# Designing a minibinder for an ArnR1-like protein

The target was an ArnR1-like winged helix-turn-helix domain-containing protein from Methanosarcinales.

Target sequence: MTDDINPDYEYEVARFYQSLGINQGIGDIQYRLILKVLEANKDRSTEFSEIRKYTDPFAERGSIGSKIKTVFLRNELAVKIKHGGYKITNKGLVAANLLKVSTLFYREVDKLSNIIDRMP

Starting minibinder sequence: LTQEEKQEIFDTLLAEILVKLAEILGDMMKEILKPGSDFDKAYNKGMQEVGDYFDEIEKKARELYREIIRRH

Predicted structure:
Amino acid sequence: MTDDINPDYEYEVARFYQSLGINQGIGDIQYRLILKVLEANKDRSTEFSEIRKYTDPFAERGSIGSKIKTVFLRNELAVKIKHGGYKITNKGLVAANLLKVSTLFYREVDKLSNIIDRMP
Amino acid sequence: LTQEEKQEIFDTLLAEILVKLAEILGDMMKEILKPGSDFDKAYNKGMQEVGDYFDEIEKKARELYREIIRRH
Repeated sequence: MTDDINPDYEYEVARFYQSLGINQGIGDIQYRLILKVLEANKDRSTEFSEIRKYTDPFAERGSIGSKIKTVFLRNELAVKIKHGGYKITNKGLVAANLLKVSTLFYREVDKLSNIIDRMP
Repeated sequence: LTQEEKQEIFDTLLAEILVKLAEILGDMMKEILKPGSDFDKAYNKGMQEVGDYFDEIEKKARELYREIIRRH
């Protein structure tokens, strides 16, 4: 369910990857949020408005529509359903699993940073 | 330790962490792509490998800390 999506945490993770020069994909807040919403709704279509609930604080609706078209539809991570919804594909589910791994990496780096910060 | 010294330890270890994560990600991808794969099982195995590796990295961080303190 989408209740597990924390946009502020996703932004924190995206900022980490941007600090490494990874500004697209796992370092792109729009990509991260769109993919997580689609994966949370994997058994049904997702309306554009459901995606916007998470992305609006970070991007304009035109930018989100363009990202869905150019990244998700063009690369077949999702398909457009008749009447305006989107549904994640099996390829999209693989990408979502890779996104979870990217979050795991950040969590471990953050743990190390906290240990070092606490050194007297 | 100054903030600059803490950043030095972090920067020194970050490159090594990235290399190890690439290995773990590669292993997870191999398992995910197998017919009949179970993502949760592959993910949990990867989590264990990360945990084991983190113990090594924490030891290295404390060694770097001791080296910096010796310079003081």

Every structure and outcome here was predicted by computation, and binding was never measured.

## The binder's ends and first helix

The first variant, methionine in place of Ala61 in the binder's second helix, was predicted to leave binding about unchanged. Alanine had only grazed target Leu112 and Met119, whereas methionine lay against Leu112, Ile115 and Ile116. Losses elsewhere, including binder Phe54's contact with target Ile115, may have offset this extra packing. The starting design remained the incumbent, the best design so far and the basis for the next variant.

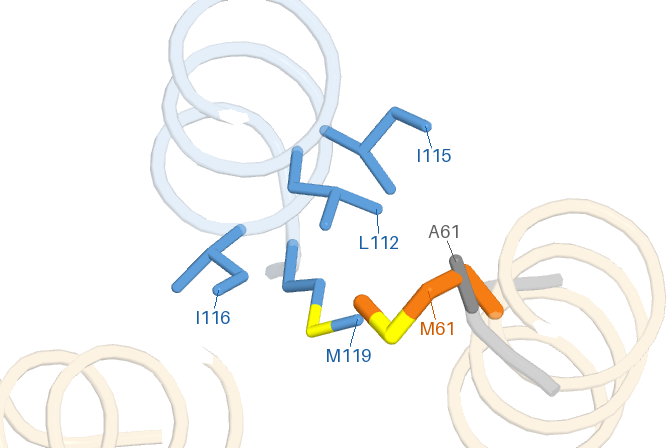
Methionine (orange) in place of Ala61 (gray), with target Leu112, Ile115, Ile116 and Met119 in blue and the old binder laid onto the new pose. Here and below, any dashes link polar atoms that lie close in one sampled model; the text goes by what most predictions agree on, which may be fewer bonds.

Tyrosine in place of Leu1, in the binder's opening loop, and methionine in place of Ile17, in its first helix, were together expected to hurt. Leu1 had made a backbone hydrogen bond with target Pro120, and Ile17 had rested on target Phe105. The variant could not be placed reliably on the target, so its contacts offered no explanation, and it was dropped.

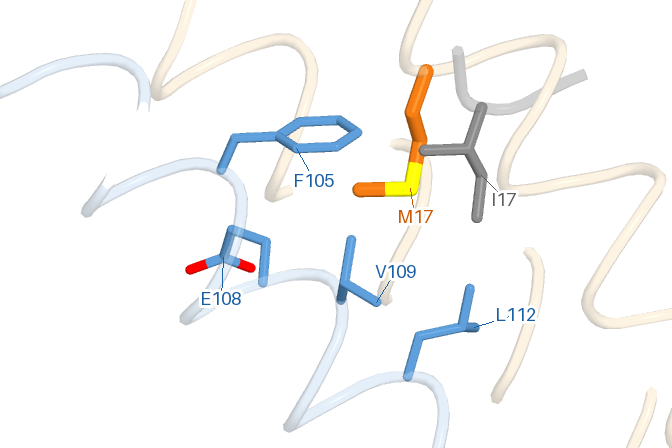
Methionine in place of Ile17, with target Phe105, Glu108, Val109 and Leu112.

Paired instead with isoleucine in place of Leu21, tyrosine in place of Leu1 underperformed in silico and was set aside. Binder Leu21, in the first helix, had also leaned on target Phe105, but the new arrangement was uncertain. The tyrosine was a suspect common to both variants, though it was never tried alone.

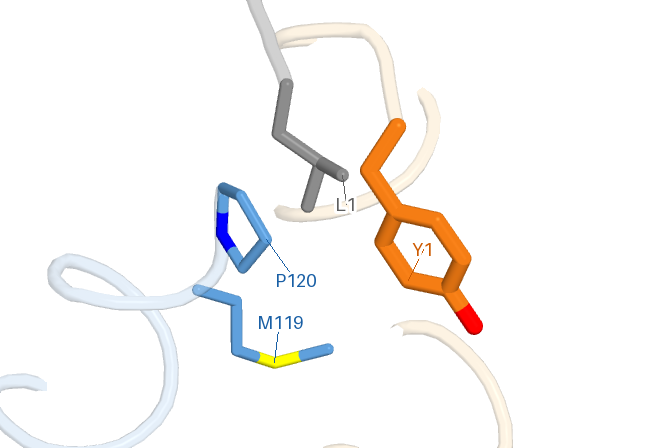
Tyrosine in place of Leu1, with target Met119 and Pro120.

## The turn between the helices and the second helix

Leucine in place of Ile32 and isoleucine in place of Phe39, on either side of the binder's turn, were predicted to boost binding. Ile32 had lacked a lasting contact, but leucine reached target Val94. Binder position 39 shifted from target Asn97 and Lys100 to Leu93, Val94 and Asn97. Better coverage of this hydrophobic patch was a plausible cause, though neither replacement could be credited alone. Both entered the incumbent.

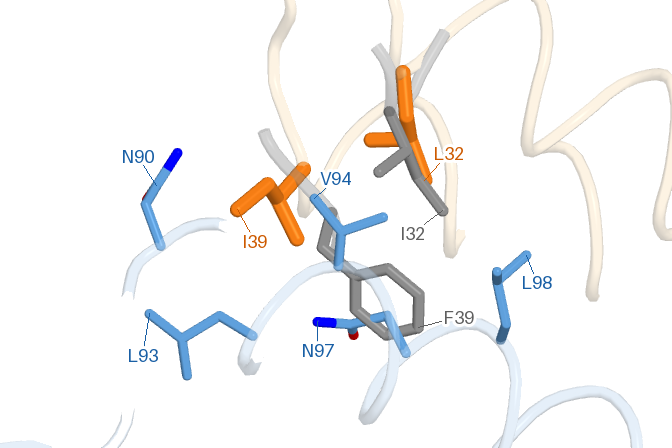
Leucine in place of Ile32 and isoleucine in place of Phe39, with target Leu93, Val94 and Asn97 and the old binder laid onto the new pose.

The next variant put tyrosine in place of Lys6, arginine in place of Gly46 and tyrosine in place of Phe54, and was predicted to diminish binding greatly. In the binder's first helix, Lys6 had lain along target Ile116 and hydrogen-bonded to the backbone of Asp117. In the second, Gly46 had just brushed target Val101, while Phe54 had covered target Phe105, Glu108 and Val109. Larger side chains may have crowded these sites, but no trustworthy complex emerged to show it. The incumbent stood.

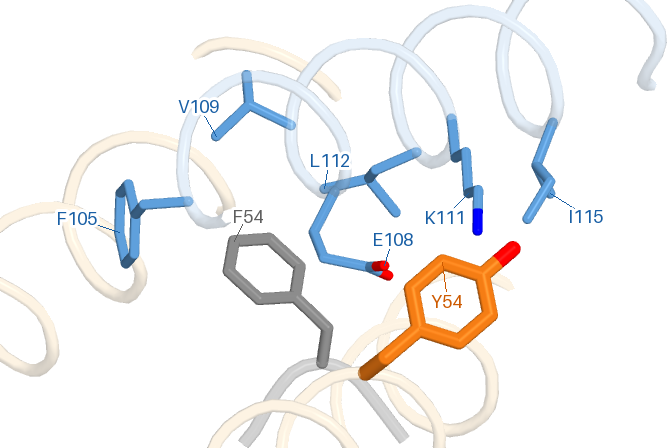
Tyrosine in place of Phe54, with target Phe105, Glu108 and Val109 and the variant laid onto the earlier design's pose.

Phenylalanine in place of Ile9, phenylalanine in place of Met47 and lysine in place of Tyr65 were jointly predicted to be very harmful. The first helix's Ile9 had met target Ile116. In the second helix, Met47 had met target Leu104, and Tyr65 had held target Met119 and Pro120. With the binder's placement in doubt, the loss could not be traced to any one replacement, and none was kept.

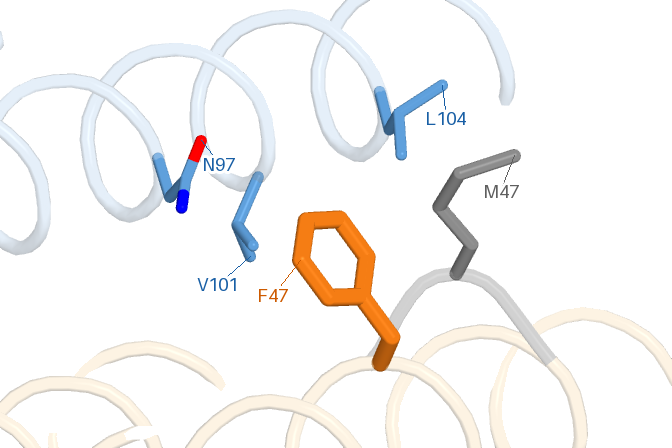
Phenylalanine in place of Met47, with target Asn97, Val101 and Leu104.

Alanine in place of Met47 outperformed the incumbent by a wide margin in silico and was carried forward. Methionine had pressed against target Leu104, which alanine scarcely reached, and nothing was gained elsewhere, so the contacts did not explain the improvement. A small, helix-favoring residue may have relieved crowding or steadied the binder's second helix.

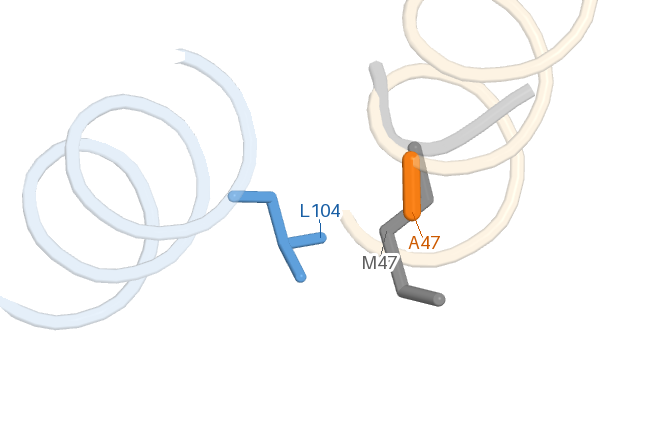
Alanine in place of Met47, with target Leu104.

## The center of the interface, around target Phe105

A variant with lysine in place of Ile17, valine in place of Leu21 and tyrosine in place of Arg62 was expected to hurt badly. Lysine gave up the contact with target Phe105, and valine kept Phe105 but traded target Tyr17 for Glu108. Late in the second helix, tyrosine settled on target Ile115 and Met119, which arginine had only skimmed. The binder shifted, losing contacts with target Val94 and Leu98. A charge and a shorter side chain probably suited the aromatic center poorly, though neither was isolated. The variant was discarded.

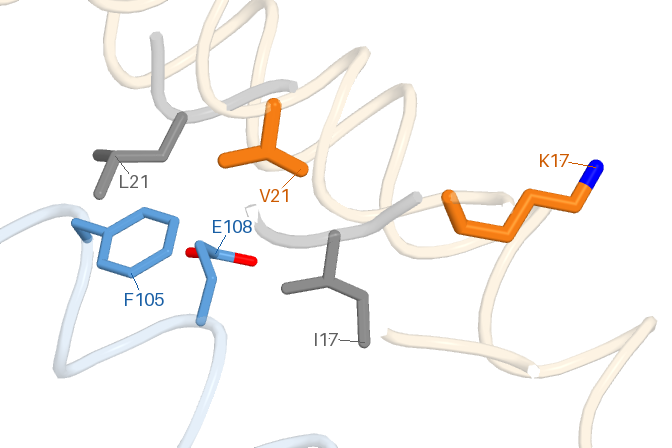
Valine in place of Leu21 and lysine in place of Ile17, with target Phe105 and Glu108 and the old binder laid onto the new pose.

Tyrosine in place of Val50, midway along the binder's second helix, was predicted to diminish binding sharply and was not kept. Valine had sat against target Phe105 and Glu108, whereas tyrosine found no stable partner. The binder moved, and its Leu18 and Leu21 left target Leu20 and Tyr17, respectively. The ring was probably too large for valine's space.

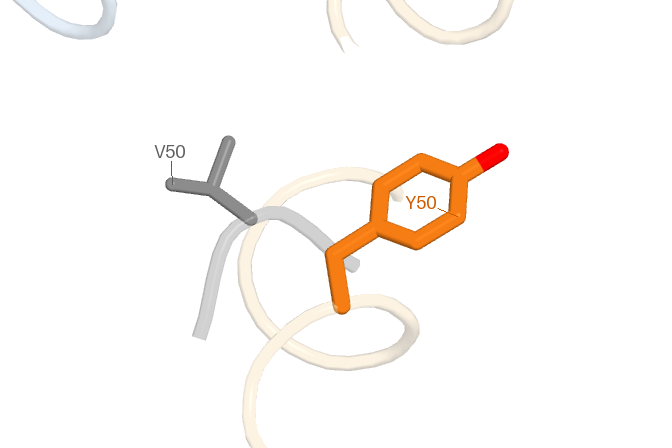
Tyrosine in place of Val50, with the old binder laid onto the new pose and no target residue near enough to draw.

Combining glutamate in place of Tyr43, tyrosine in place of Val50 and phenylalanine in place of Tyr65, all in the second helix, underperformed severely in silico. Tyr43 had spanned target Asn97, Lys100, Val101 and Leu104. Glutamate formed a salt bridge with Lys100 but lay near the like charge of target Glu39. In the shifted complex, binder Tyr50 hydrogen-bonded to target Arg107 and Glu108, while binder Phe65 kept its packing but lacked the hydroxyl to bond with target Pro120. The new polar contacts apparently could not repay the disruption, and the incumbent stayed.

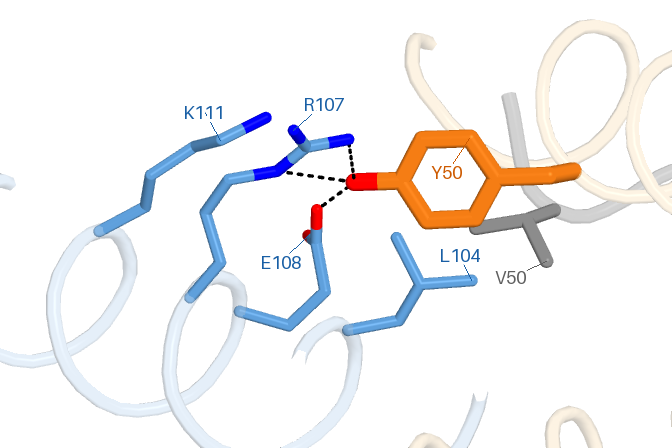
Tyrosine in place of Val50, with target Leu104, Arg107, Glu108 and Lys111 and the old binder laid onto the new pose.

Methionine in place of Val50 was predicted to be harmful and was rejected. It kept target Phe105 and exchanged Glu108 for Leu104, while binder Tyr43 lost target Leu104 and binder Leu21 lost target Tyr17. Taken with the tyrosine variants, this suggested that position 50 suited a compact side chain, with a flexible one costing less than a ring.

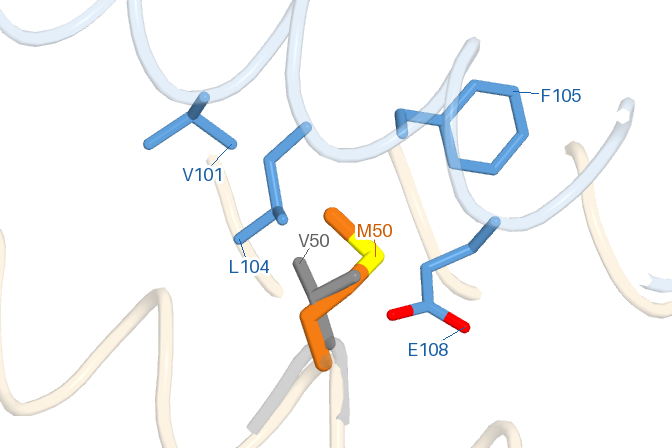
Methionine in place of Val50, with target Val101, Leu104, Phe105 and Glu108.

## The target's tail and the flanks of the interface

Leucine in place of Tyr65, near the end of the binder's second helix, was expected to hurt greatly. Tyrosine had lain against target Met119 and Pro120 and hydrogen-bonded to the proline's backbone. Leucine retained only Met119. The target's tail seemed to need tyrosine's combination of a broad ring and a polar tip, and the incumbent kept it.

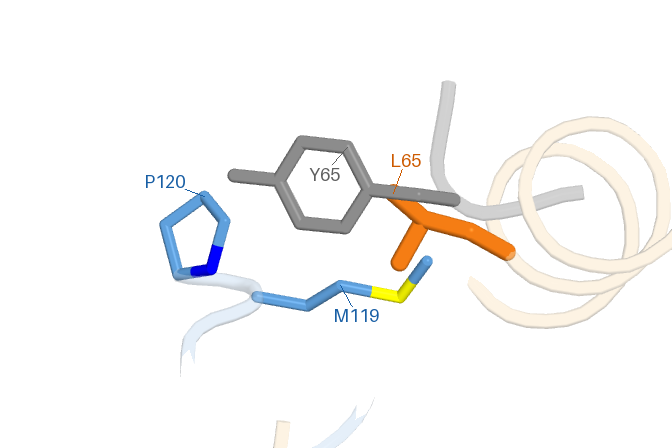
Leucine in place of Tyr65, with target Met119 and Pro120.

With phenylalanine in place of Ile39 and tryptophan in place of Arg62, toward opposite ends of the second helix, the binder underperformed in silico. Phenylalanine kept target Leu93 and swapped Asn97 for Val94, and tryptophan engaged target Ile115 and Met119 more fully than arginine had. Binder Tyr43, however, lost target Asn97 and Leu104, which may have outweighed the added packing. The pair was not adopted.

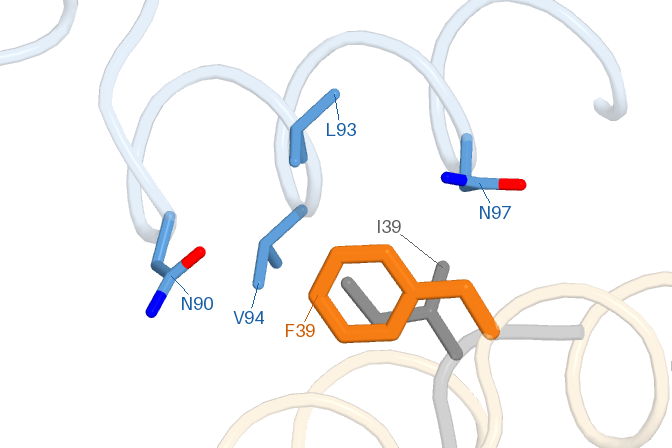
Phenylalanine in place of Ile39, with target Asn90, Leu93, Val94 and Asn97.

Glutamate in place of Tyr43, arginine in place of Tyr65 and valine in place of Ile69 were predicted to diminish binding steeply, leaving the incumbent unchanged. Glutamate again formed a salt bridge with target Lys100 but did not reach Val101 or Leu104. Arginine preserved the hydrogen bond to target Pro120 without packing against it, and valine, further along the same helix, lost isoleucine's faint touch on that proline. Polar bonds seemed a poor substitute for the tyrosines' nonpolar surface, although the effects could not be separated.

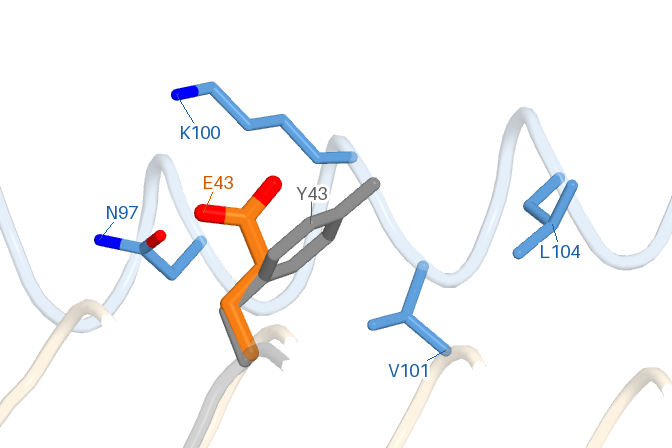
Glutamate in place of Tyr43, with target Asn97, Lys100, Val101 and Leu104.

At the binder's amino end, glycine in place of Leu1 and alanine in place of Lys6 were predicted to be harmful. Glycine kept the backbone hydrogen bond with target Pro120, which needed no side chain, but lost target Met119. Alanine hardly reached target Ile116 and Asp117 and could not make lysine's hydrogen bond. The shorter residues probably loosened the hold on the target's tail, and neither was retained.

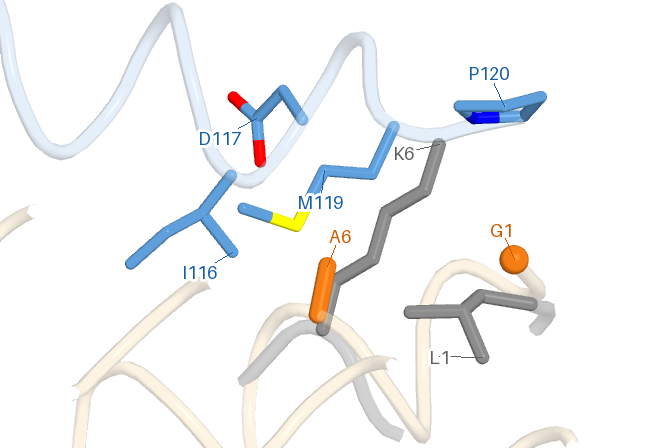
Alanine in place of Lys6 and glycine in place of Leu1, with target Ile116, Asp117, Met119 and Pro120.

## Along the target helix from Lys91 to Val109

Leucine in place of Met28, phenylalanine in place of Ile39 and threonine in place of Gly46 were together expected to help, and this variant became the incumbent. In the first helix, Leu28 kept target Leu98 but released Val101. In the second, Thr46 now rested on that valine, where glycine had made no lasting contact. Binder Phe39 again traded target Asn97 for Val94, while binder Met29 gained target Leu98 and binder Leu32 gained target Asn97. Because phenylalanine at 39 had also appeared in a losing variant, the benefit plausibly depended on its companions.

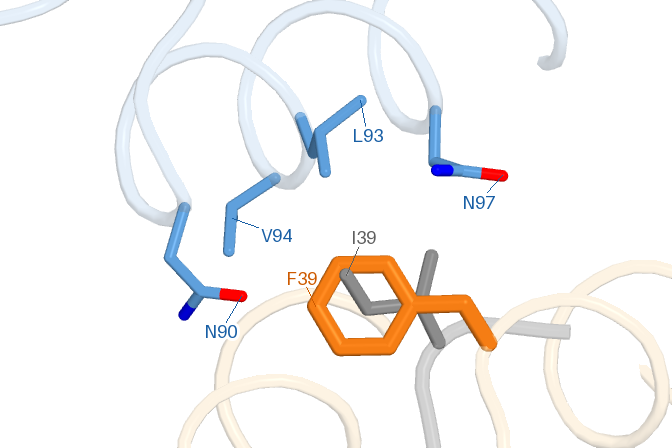
Phenylalanine in place of Ile39, with target Asn90, Leu93, Val94 and Asn97.

Phenylalanine in place of Leu33, near the binder's turn, and valine in place of Thr46 were predicted to be harmless but no real help, so the incumbent stood. Leucine had only brushed target Val94, whereas the ring lay against Lys91 and Val94. Valine met target Val101 as threonine had, hinting that shape mattered more than the hydroxyl at binder position 46.

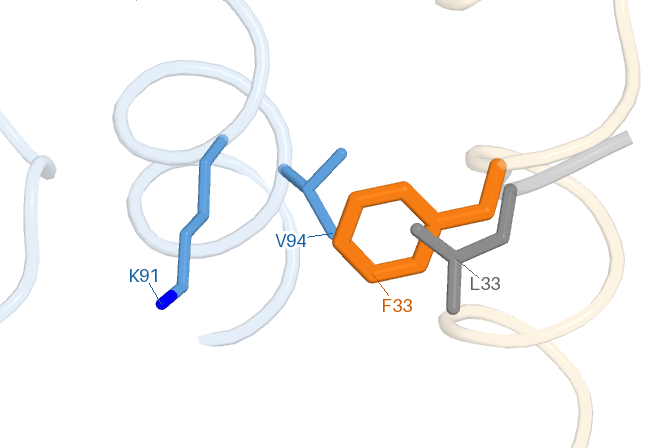
Phenylalanine in place of Leu33, with target Lys91 and Val94.

Asparagine in place of Phe54, in the second helix, underperformed heavily in silico and was dropped. The ring had covered target Phe105, Glu108 and Val109, while asparagine reached only Glu108 and hydrogen-bonded to it. That bond, which had to compete with water, probably could not replace the burial of hydrophobic surface.

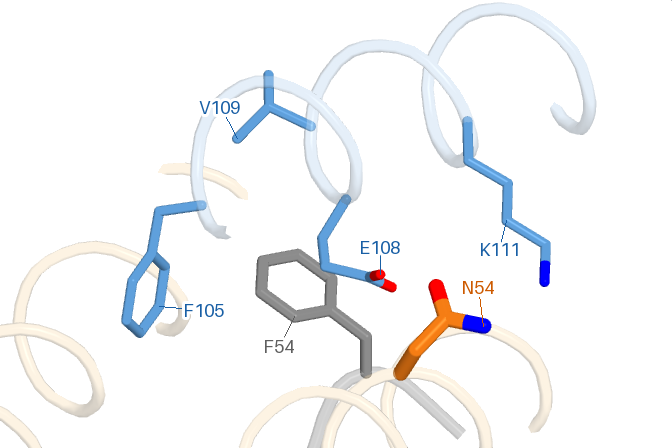
Asparagine in place of Phe54, with target Phe105, Glu108, Val109 and Lys111.

## The whole interface

The best design carried leucine in place of Met28, leucine in place of Ile32, threonine in place of Gly46 and alanine in place of Met47, with position 39 back at its original phenylalanine. It far outperformed the starting design in silico, and its interface was predicted with confidence.

Final sequence: LTQEEKQEIFDTLLAEILVKLAEILGDLMKELLKPGSDFDKAYNKTAQEVGDYFDEIEKKARELYREIIRRH

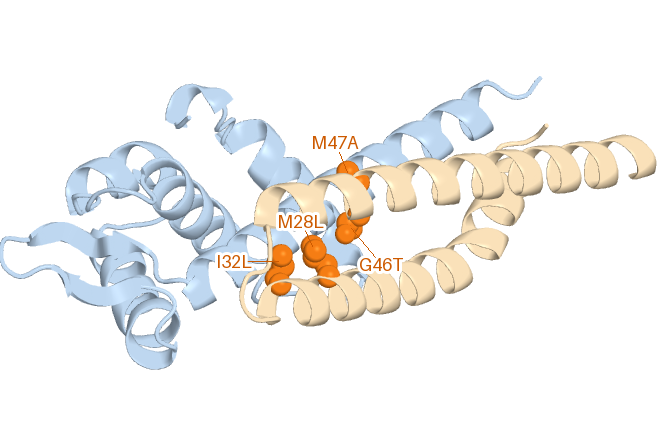
The final complex, with the target pale blue, the binder pale orange and side chains that differ from the start as orange spheres.

The predictions favored a largely hydrophobic face running along the target's helix to its tail. Single replacements gave the clearest preferences in the binder: an aromatic ring at 54 over target Phe105 and Val109, tyrosine at 65 against target Met119 and Pro120, compact valine at 50 and small alanine at 47.

Combined replacements gave more tentative guidance. They favored aliphatic side chains at binder positions 17 and 21 beside target Phe105, leucines at 28 and 32 over target Leu98 and Val94, and a small branched residue at 46 against target Val101. They also supported keeping the binder's Tyr43, a hydrophobic residue at 39, and Leu1 and Lys6 beside the target's tail.

The predictions disfavored bulk at binder positions 47 and 50, and charged or small polar residues in place of the interface's aromatic rings, even when these added a salt bridge or hydrogen bond. Extra packing from binder positions 33, 61 and 62 brought no predicted benefit in the variants tried.